Q: What surface of the target does this antibody cover?

A: The target is a response regulator transcription factor from Thermoactinomycetaceae, possibly just one domain of it. The antibody Fv covers several helical stretches and a short loop, a surface that mixes hydrophobic, polar and charged side chains. All structures and changes in binding discussed here are predictions, not measurements.

Q: The target sequence is: MEEHQVDLTPMERKVAIQIAKGKTNAEIADHLFISQRRVGQLISSIKRKWQVHSRVLIGMMALHLGWATLAIHPRTVEVLEKKVHVR

The starting antibody is: VH: QVHLVQSGAEVKEPGSSVTVSCKASGGSFSDAIFSWVRQAPGQGLEWMGGINVSSGATTSAQRFQGRVTFTADESTTTVYMDLSSLRSDDTAVYYCARVEESPPDGGGSDGTSFFGSWGQGTLVTVSS VL: EIVMTQSPATLSLSSGERATLSCRASRSIYGALAWYQQKPGQAPRLLIYDASKRATGFSARFAGSGSGTEFTLTISSLQSEDSAIYYCQQTYDPHALTFGQGTKVEIK

The two are predicted to dock like this:
Amino acid sequence: MEEHQVDLTPMERKVAIQIAKGKTNAEIADHLFISQRRVGQLISSIKRKWQVHSRVLIGMMALHLGWATLAIHPRTVEVLEKKVHVR
Amino acid sequence: QVHLVQSGAEVKEPGSSVTVSCKASGGSFSDAIFSWVRQAPGQGLEWMGGINVSSGATTSAQRFQGRVTFTADESTTTVYMDLSSLRSDDTAVYYCARVEESPPDGGGSDGTSFFGSWGQGTLVTVSS
Amino acid sequence: EIVMTQSPATLSLSSGERATLSCRASRSIYGALAWYQQKPGQAPRLLIYDASKRATGFSARFAGSGSGTEFTLTISSLQSEDSAIYYCQQTYDPHALTFGQGTKVEIK
Repeated sequence: MEEHQVDLTPMERKVAIQIAKGKTNAEIADHLFISQRRVGQLISSIKRKWQVHSRVLIGMMALHLGWATLAIHPRTVEVLEKKVHVR
Repeated sequence: QVHLVQSGAEVKEPGSSVTVSCKASGGSFSDAIFSWVRQAPGQGLEWMGGINVSSGATTSAQRFQGRVTFTADESTTTVYMDLSSLRSDDTAVYYCARVEESPPDGGGSDGTSFFGSWGQGTLVTVSS
Repeated sequence: EIVMTQSPATLSLSSGERATLSCRASRSIYGALAWYQQKPGQAPRLLIYDASKRATGFSARFAGSGSGTEFTLTISSLQSEDSAIYYCQQTYDPHALTFGQGTKVEIK
């Protein structure tokens, strides 16, 4: 059994990172300077490779892999952490 | 088939501006991306930047930032490049190109962008 | 900035010979490479995209290969109409596209 990560292409990885940053397809298209149609094709390819059905899962996986971090204001993180109770 | 027809040659004085037009036909315009490339006499190709027609978003090479503007007019299917503060080393042939995209092939390629159709070029001469 | 280096600067061969043109990127561009042919007084014309895929209208005599940092354009049986300048281009960085300096192919 191979322990290879399912390889995304360079452009697919860039798209996954932008999804993890909460970008829309239009924002991704402008950021990468490609068409929205191309963004859609790349998302479909990522979904197939990772066997996921949701763009949200693409973002979650990119965060899990450490390819991106949440772009949340530090003050907001502090407020949220005070409200979360760990049992 | 995509065809790109550019405006005619221009002779300009230093410090002035030029606008080169590029009329597209034979493809979808509203979701197209166009790029601009120039070539000084006897020299290689130099990328200047481009425009995503659907959003109007632009990108430009660092050396042209502050001097170059890209616009699009959907009603005439025409893109424009405006270069200001002209100097003699801006003398070149200016090309527009329609950016094409290849699809993922399922074998590990995500496809790429490339310049599939080119205009005929517009000679801009900046007198010294 | 990704620097694209082409060699040789000029390739002078007889009709029917095999031409081999080299293009090197300063960092990996994976397969994001295109080749363009430019004849005197004409616009460049797309020849190869995705490093190895031939554009419509070009003979199978033209073949592209390579990935990462090393790329090759081969013309298997050089003909007089192939006399042109050939440029490679990386499209990996969409905000800083760069071309190689060109290789001029001449027929003796």

How are the residues named?

A: Numbering runs sequentially along each chain, not by an antibody scheme. Antibody residues carry VH or VL, and those without a prefix belong to the target. Each mutant is built on the running best and compared with it.

Q: What does VH D110T + VL Y92F + VL P94I do, across CDR-H3 and CDR-L3?

A: It is predicted to destabilize the complex, so the starting design stays. Threonine loses the aspartate's hydrogen bonds to T9 and the M11 backbone, lying against E12 and L42 instead. VL F92 still meets P10 but lacks the backbone hydrogen bond to K14, while VL I94 adds contact with F33. The new packing may not repay the lost bonds, though no single mutation can be blamed.

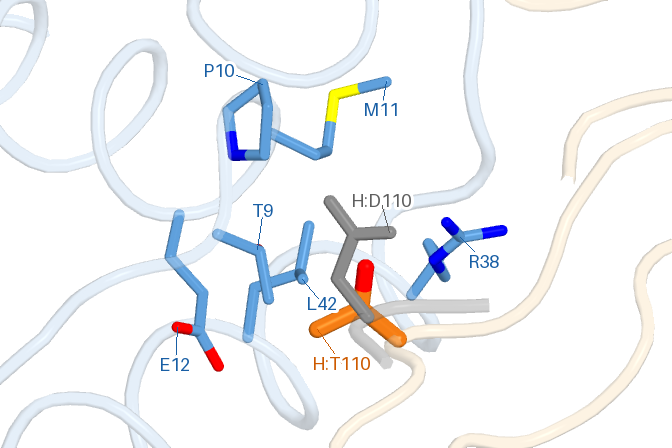
VH D110T near T9, M11, E12 and L42, with the old side chain gray, the new one orange and target residues blue. Dashes in these pictures mark polar contacts in a single prediction; the description keeps to bonds found in a majority of the models.

Q: What about VH N52S, in CDR-H2?

A: The calculation is indifferent, and the mutation is not kept. Asparagine hydrogen-bonds to D30, whereas the shorter serine only grazes D30 and F33. That bond apparently contributes little.

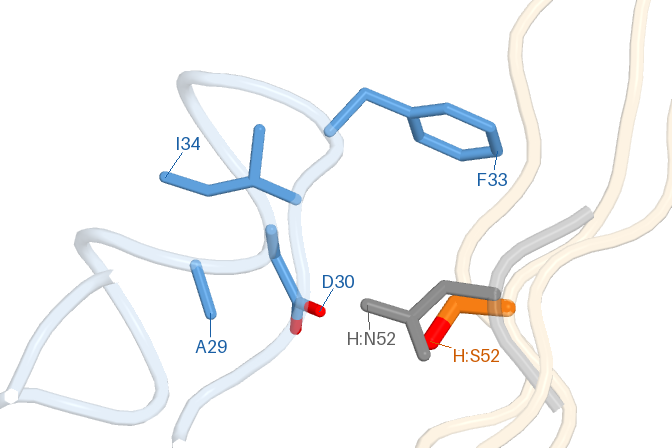
VH N52S beside target D30 and F33.

Q: How does VH T112S, in CDR-H3, fare?

A: It is favored by the calculation and becomes the running best. Threonine hardly reaches R38, but serine hydrogen-bonds to it through the backbone, while VL P94 loses contact with L32. Removing the branching methyl group may let the loop settle differently against the arginine.

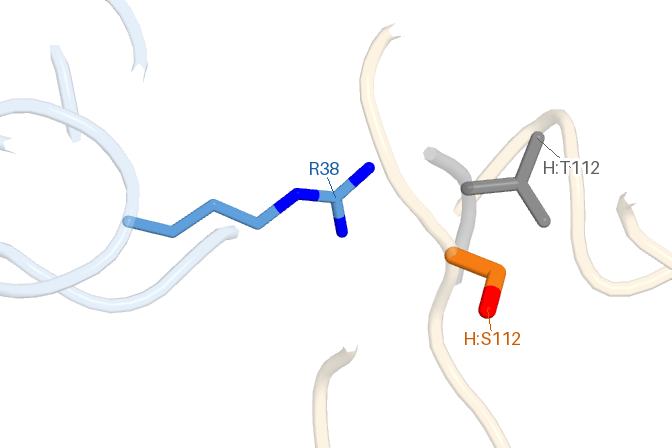
VH T112S with target R38.

Q: And VH I33K, in CDR-H1?

A: This one is strongly disfavored. Isoleucine rests on the target loop formed by F33, I34 and S35. The mutant cannot be placed reliably, so its contacts are unknown, but burying a charge against this largely hydrophobic patch is probably costly.

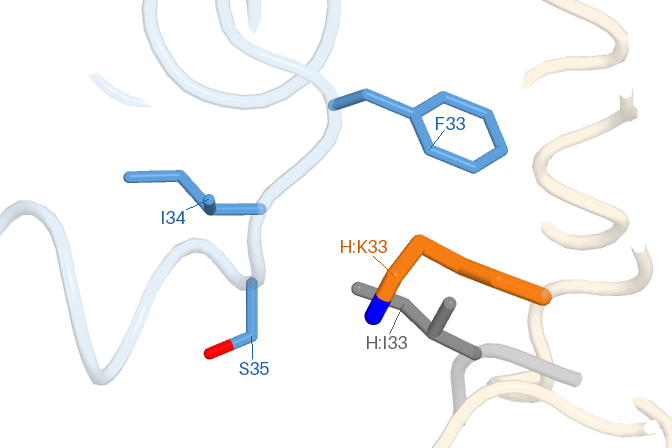
VH I33K with target F33, I34 and S35.

Q: Does VL H95D, in CDR-L3, change anything?

A: Predicted stability stays about level, and histidine remains. It hydrogen-bonds to the H31 backbone and lies against L32 and F33, while aspartate only brushes H31 and F33. The contacts do not explain why that loss is tolerated.

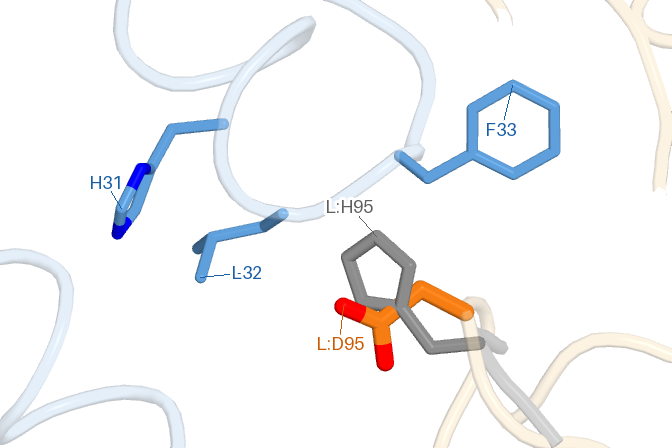
VL H95D beside target H31, L32 and F33.

Q: Back in CDR-H2, what happens with VH N52I?

A: It is predicted to stabilize the complex and joins VH T112S in the running best. In the design it replaces, the asparagine only skims D30, F33 and I34, whereas isoleucine packs against F33. Since serine makes no difference here, the gain plausibly comes from giving the aromatic ring a nonpolar partner.

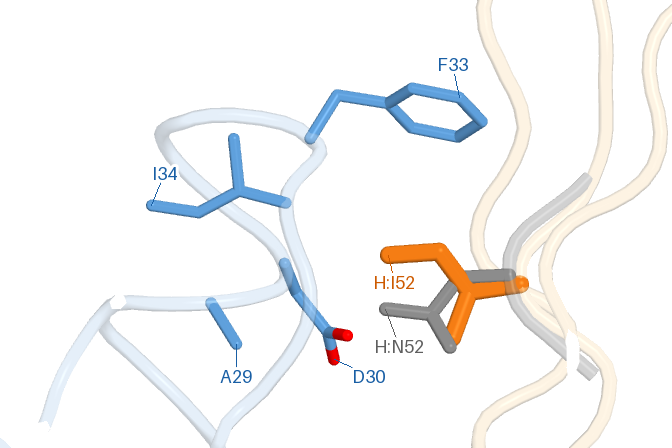
VH N52I near target D30, F33 and I34.

Q: What comes of VH D110S?

A: There is no appreciable predicted change, so aspartate stays. Serine retains contact with T9 and the backbone hydrogen bond to R38, but gives up the bonds to T9 and M11. Those bonds therefore seem dispensable, and their loss alone is unlikely to explain the earlier mutant containing VH D110T.

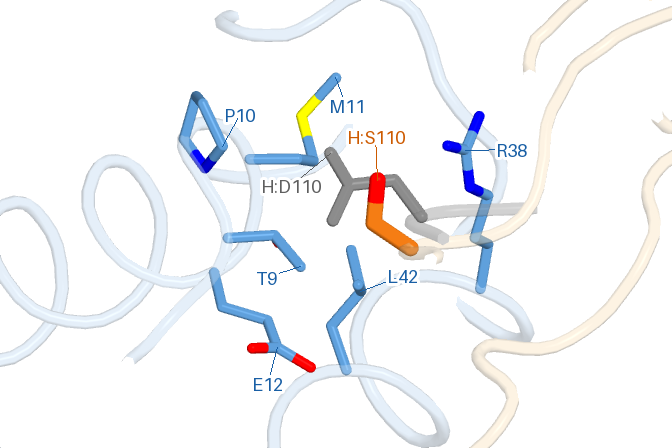
VH D110S among target T9, M11 and R38.

Q: How about VH S113Y, further along CDR-H3?

A: The calculation finds it roughly neutral, and it is set aside. Serine hydrogen-bonds to R38; tyrosine instead bonds to the F33 backbone and leans on F33 and I34. VH G111 also loses its backbone bond to R38, so gains on the loop may be cancelled by losses at the arginine.

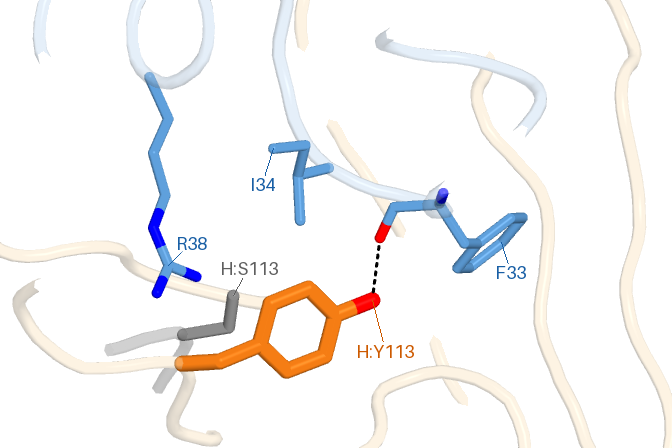
VH S113Y with target F33, I34 and R38.

Q: What is the prediction for VH I33V?

A: It is predicted to destabilize the complex severely. Valine keeps the isoleucine's contacts with F33 and S35 but no longer reaches I34. Such a large penalty for one carbon suggests a close fit, where being hydrophobic is not enough.

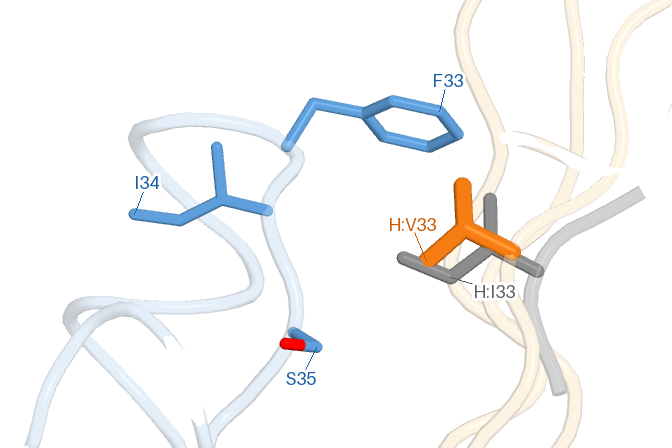
VH I33V alongside target F33, I34 and S35.

Q: And VH A57R, in CDR-H2?

A: It comes out about even with the running best and is not adopted. Alanine touches D30, and arginine adds a hydrogen bond to the D30 backbone plus packing with F33. No salt bridge appears, and the cost of ordering a long side chain may offset the additions.

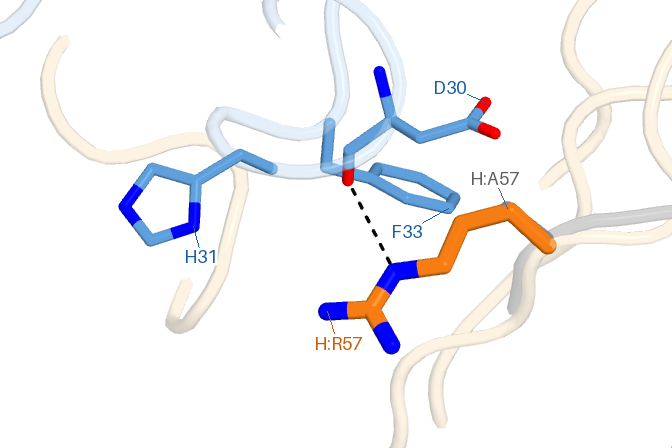
VH A57R near target D30, H31 and F33.

Q: What does VH G50E do, at the start of that loop?

A: The calculation disfavors it heavily. Glycine sits just within reach of F33, and with glutamate no dependable binding arrangement emerges. There may be no room for a side chain, particularly a charged one.

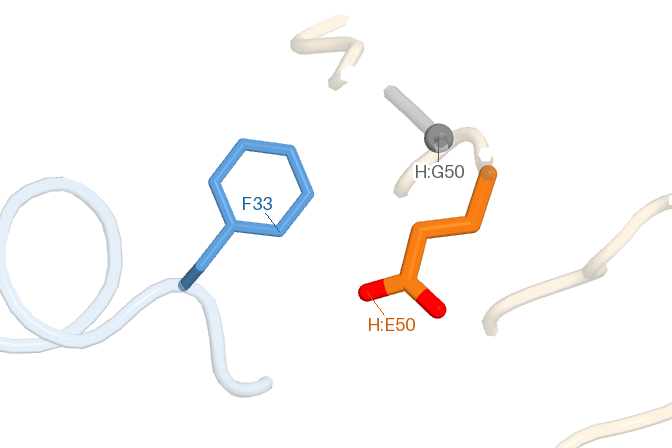
VH G50E beside target F33.

Q: How does VH E101I + VH S102E + VH G107N, all in CDR-H3, turn out?

A: A large destabilization is predicted. Isoleucine touches I34 and R38 but cannot reproduce the glutamate's hydrogen bonds to S35. Neither VH E102 nor VH N107 finds a lasting partner, and the glycine's backbone bond to K49 disappears. The antibody also shifts, gaining contacts that include a VH D31 salt bridge to R37 while losing others at D30 and S35. Lost polar anchoring is a plausible cause, but the mutations' effects cannot be separated.

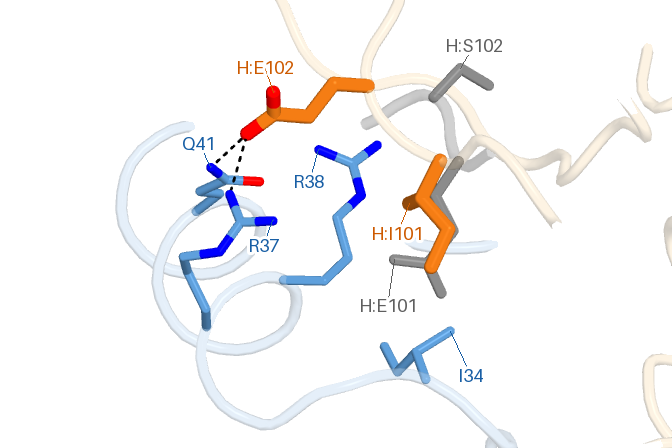
VH E101I + VH S102E near target I34, R37 and R38, with the old binder laid onto the new pose.

Q: What about VH A57W + VH T59L + VL P94R?

A: This mutant is sharply disfavored. In the running best, VH A57 meets D30, VH T59 meets F33, and VL P94 now lies against M11 and I34. The mutant's placement is too uncertain to read contacts from. Added bulk, or a charge among hydrophobic residues, could be responsible.

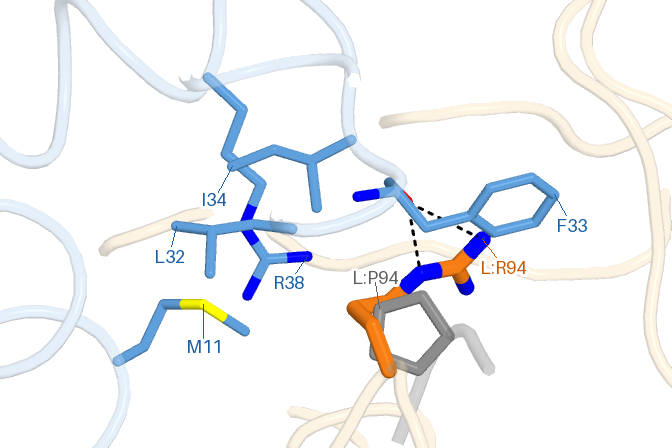
VL P94R with target M11, F33 and I34.

Q: And VH I52S + VH A57T + VH P103D?

A: The complex is predicted to be much less stable. Threonine adds a hydrogen bond to D30, and aspartate forms a salt bridge with R37 while keeping the proline's contact with Q41. However, serine largely lets go of F33, and VH I33 loses S35. The new polar bonds seem unable to replace that packing, although the cause is not isolated.

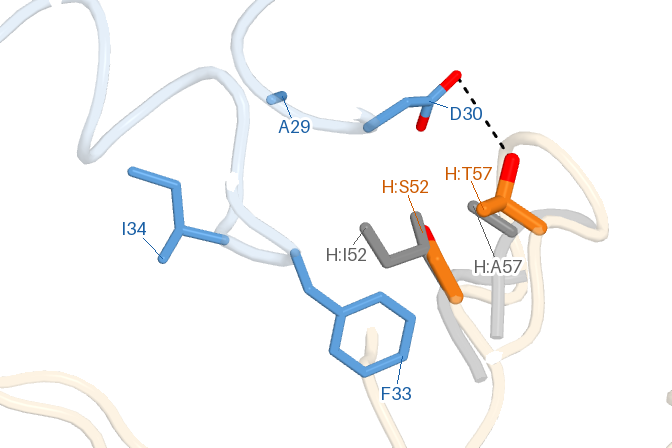
VH A57T + VH I52S near target D30, F33 and I34.

Q: What happens with VH I51P + VH E101I + VH S112P?

A: It is strongly disfavored by the calculation. Beforehand, VH E101 hydrogen-bonds to S35, while VH I51 and VH S112 have only marginal contact with F33 and R38, respectively. No trustworthy pose is available for the mutant. Isoleucine cannot make the glutamate's bonds, and the prolines may distort their loops.

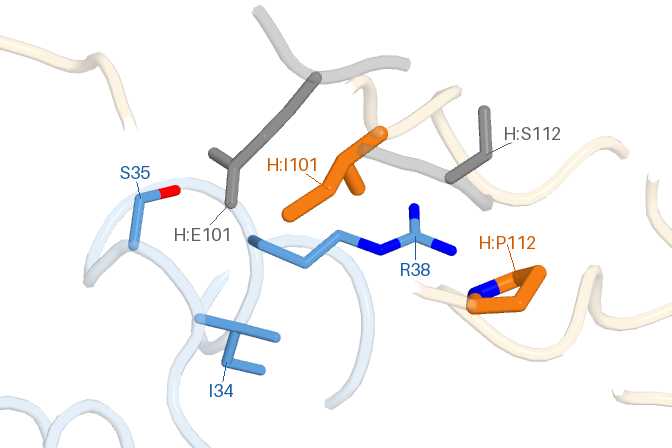
VH E101I + VH S112P with target I34, S35 and R38.

Q: How does VH G50D fare?

A: It too is predicted to destabilize the complex greatly. Where glycine lightly touches F33, aspartate leaves the binding geometry unresolved, as glutamate does. Shortening the acid does not help, but these mutants cannot distinguish crowding from charge.

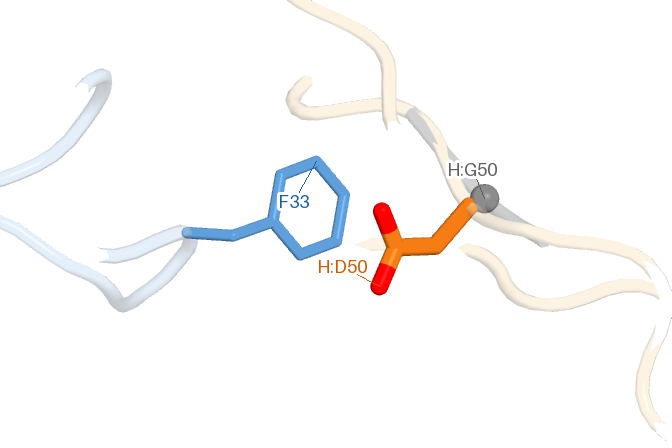
VH G50D beside target F33, with the mutant laid onto the earlier design's pose.

Q: What of VH A57K + VH P104N + VL P94L?

A: The calculation favors it, making it the running best. Lysine keeps the alanine's contact with D30 and also reaches F33. Leucine trades the VL proline's contacts with M11 and I34 for F33. In CDR-H3, asparagine leaves Q41, stays against L42 and hydrogen-bonds to S45. Fuller enclosure of F33 and the new bond may both help, but no mutation can take the credit alone.

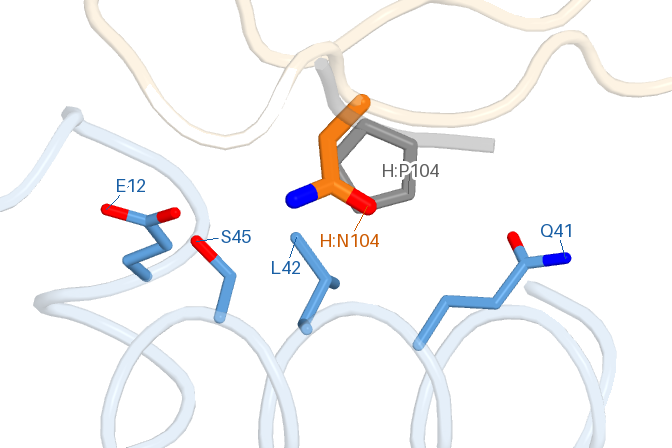
VH P104N among target Q41, L42 and S45.

Q: What does VH E101D do?

A: It is heavily disfavored, so glutamate stays. Glutamate hydrogen-bonds to both the side chain and backbone of S35 and, in this design, forms a salt bridge with R37. Aspartate keeps the side-chain bond and contact with R38 but loses the rest. VH N104 also parts from L42 and S45, and VH G107 from K49. With the charge unchanged, reach seems to matter, perhaps for positioning much of CDR-H3.

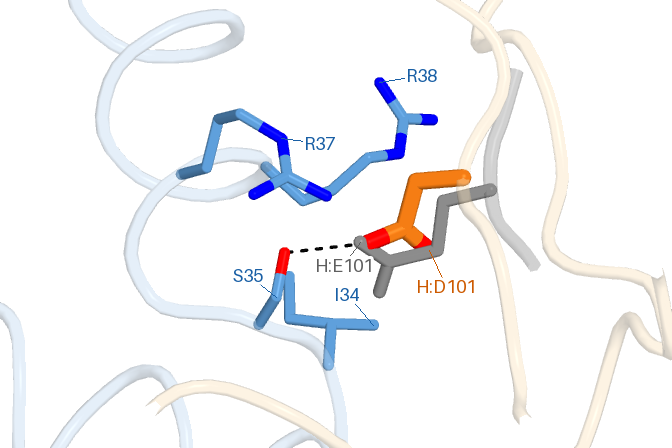
VH E101D with target S35, R37 and R38.

Q: Which design is best overall?

A: The one carrying VH N52I + VH A57K + VH P104N + VH T112S + VL P94L. The calculation strongly favors it over the start, and its interface is modelled with confidence.

Its sequence is: VH: QVHLVQSGAEVKEPGSSVTVSCKASGGSFSDAIFSWVRQAPGQGLEWMGGIIVSSGKTTSAQRFQGRVTFTADESTTTVYMDLSSLRSDDTAVYYCARVEESPNDGGGSDGSSFFGSWGQGTLVTVSS VL: EIVMTQSPATLSLSSGERATLSCRASRSIYGALAWYQQKPGQAPRLLIYDASKRATGFSARFAGSGSGTEFTLTISSLQSEDSAIYYCQQTYDLHALTFGQGTKVEIK

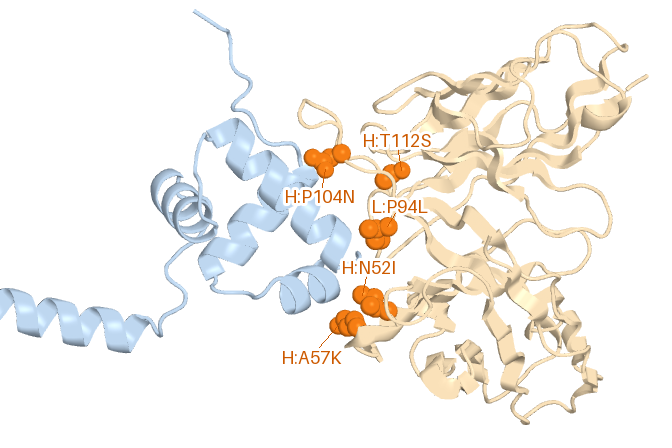
The whole final complex, with the target pale blue, the binder pale orange and side chains that differ from the start as orange spheres.

Q: So what does this target want from a binder?

A: The predictions favor close nonpolar packing around F33 and I34. That means isoleucine at VH 33, a hydrophobic side chain such as isoleucine at VH 52, and glycine left at VH 50. VH K57, VH T59, VL L94 and VL H95 complete the surroundings of F33, though the histidine can give way to aspartate.

Beside that patch, they favor a full-length glutamate at VH 101 to reach S35 and R37, and serine over threonine at VH 112 near R38. Asparagine at VH 104, bonding to S45, is supported only as part of a combination, and VH 110 accepts serine as readily as aspartate.

They disfavor acids at VH 50, lysine or valine at VH 33, and a shorter side chain at VH 101. Extra hydrogen bonds or salt bridges do not reliably improve predicted binding, especially when packing on the target loop is lost along the way.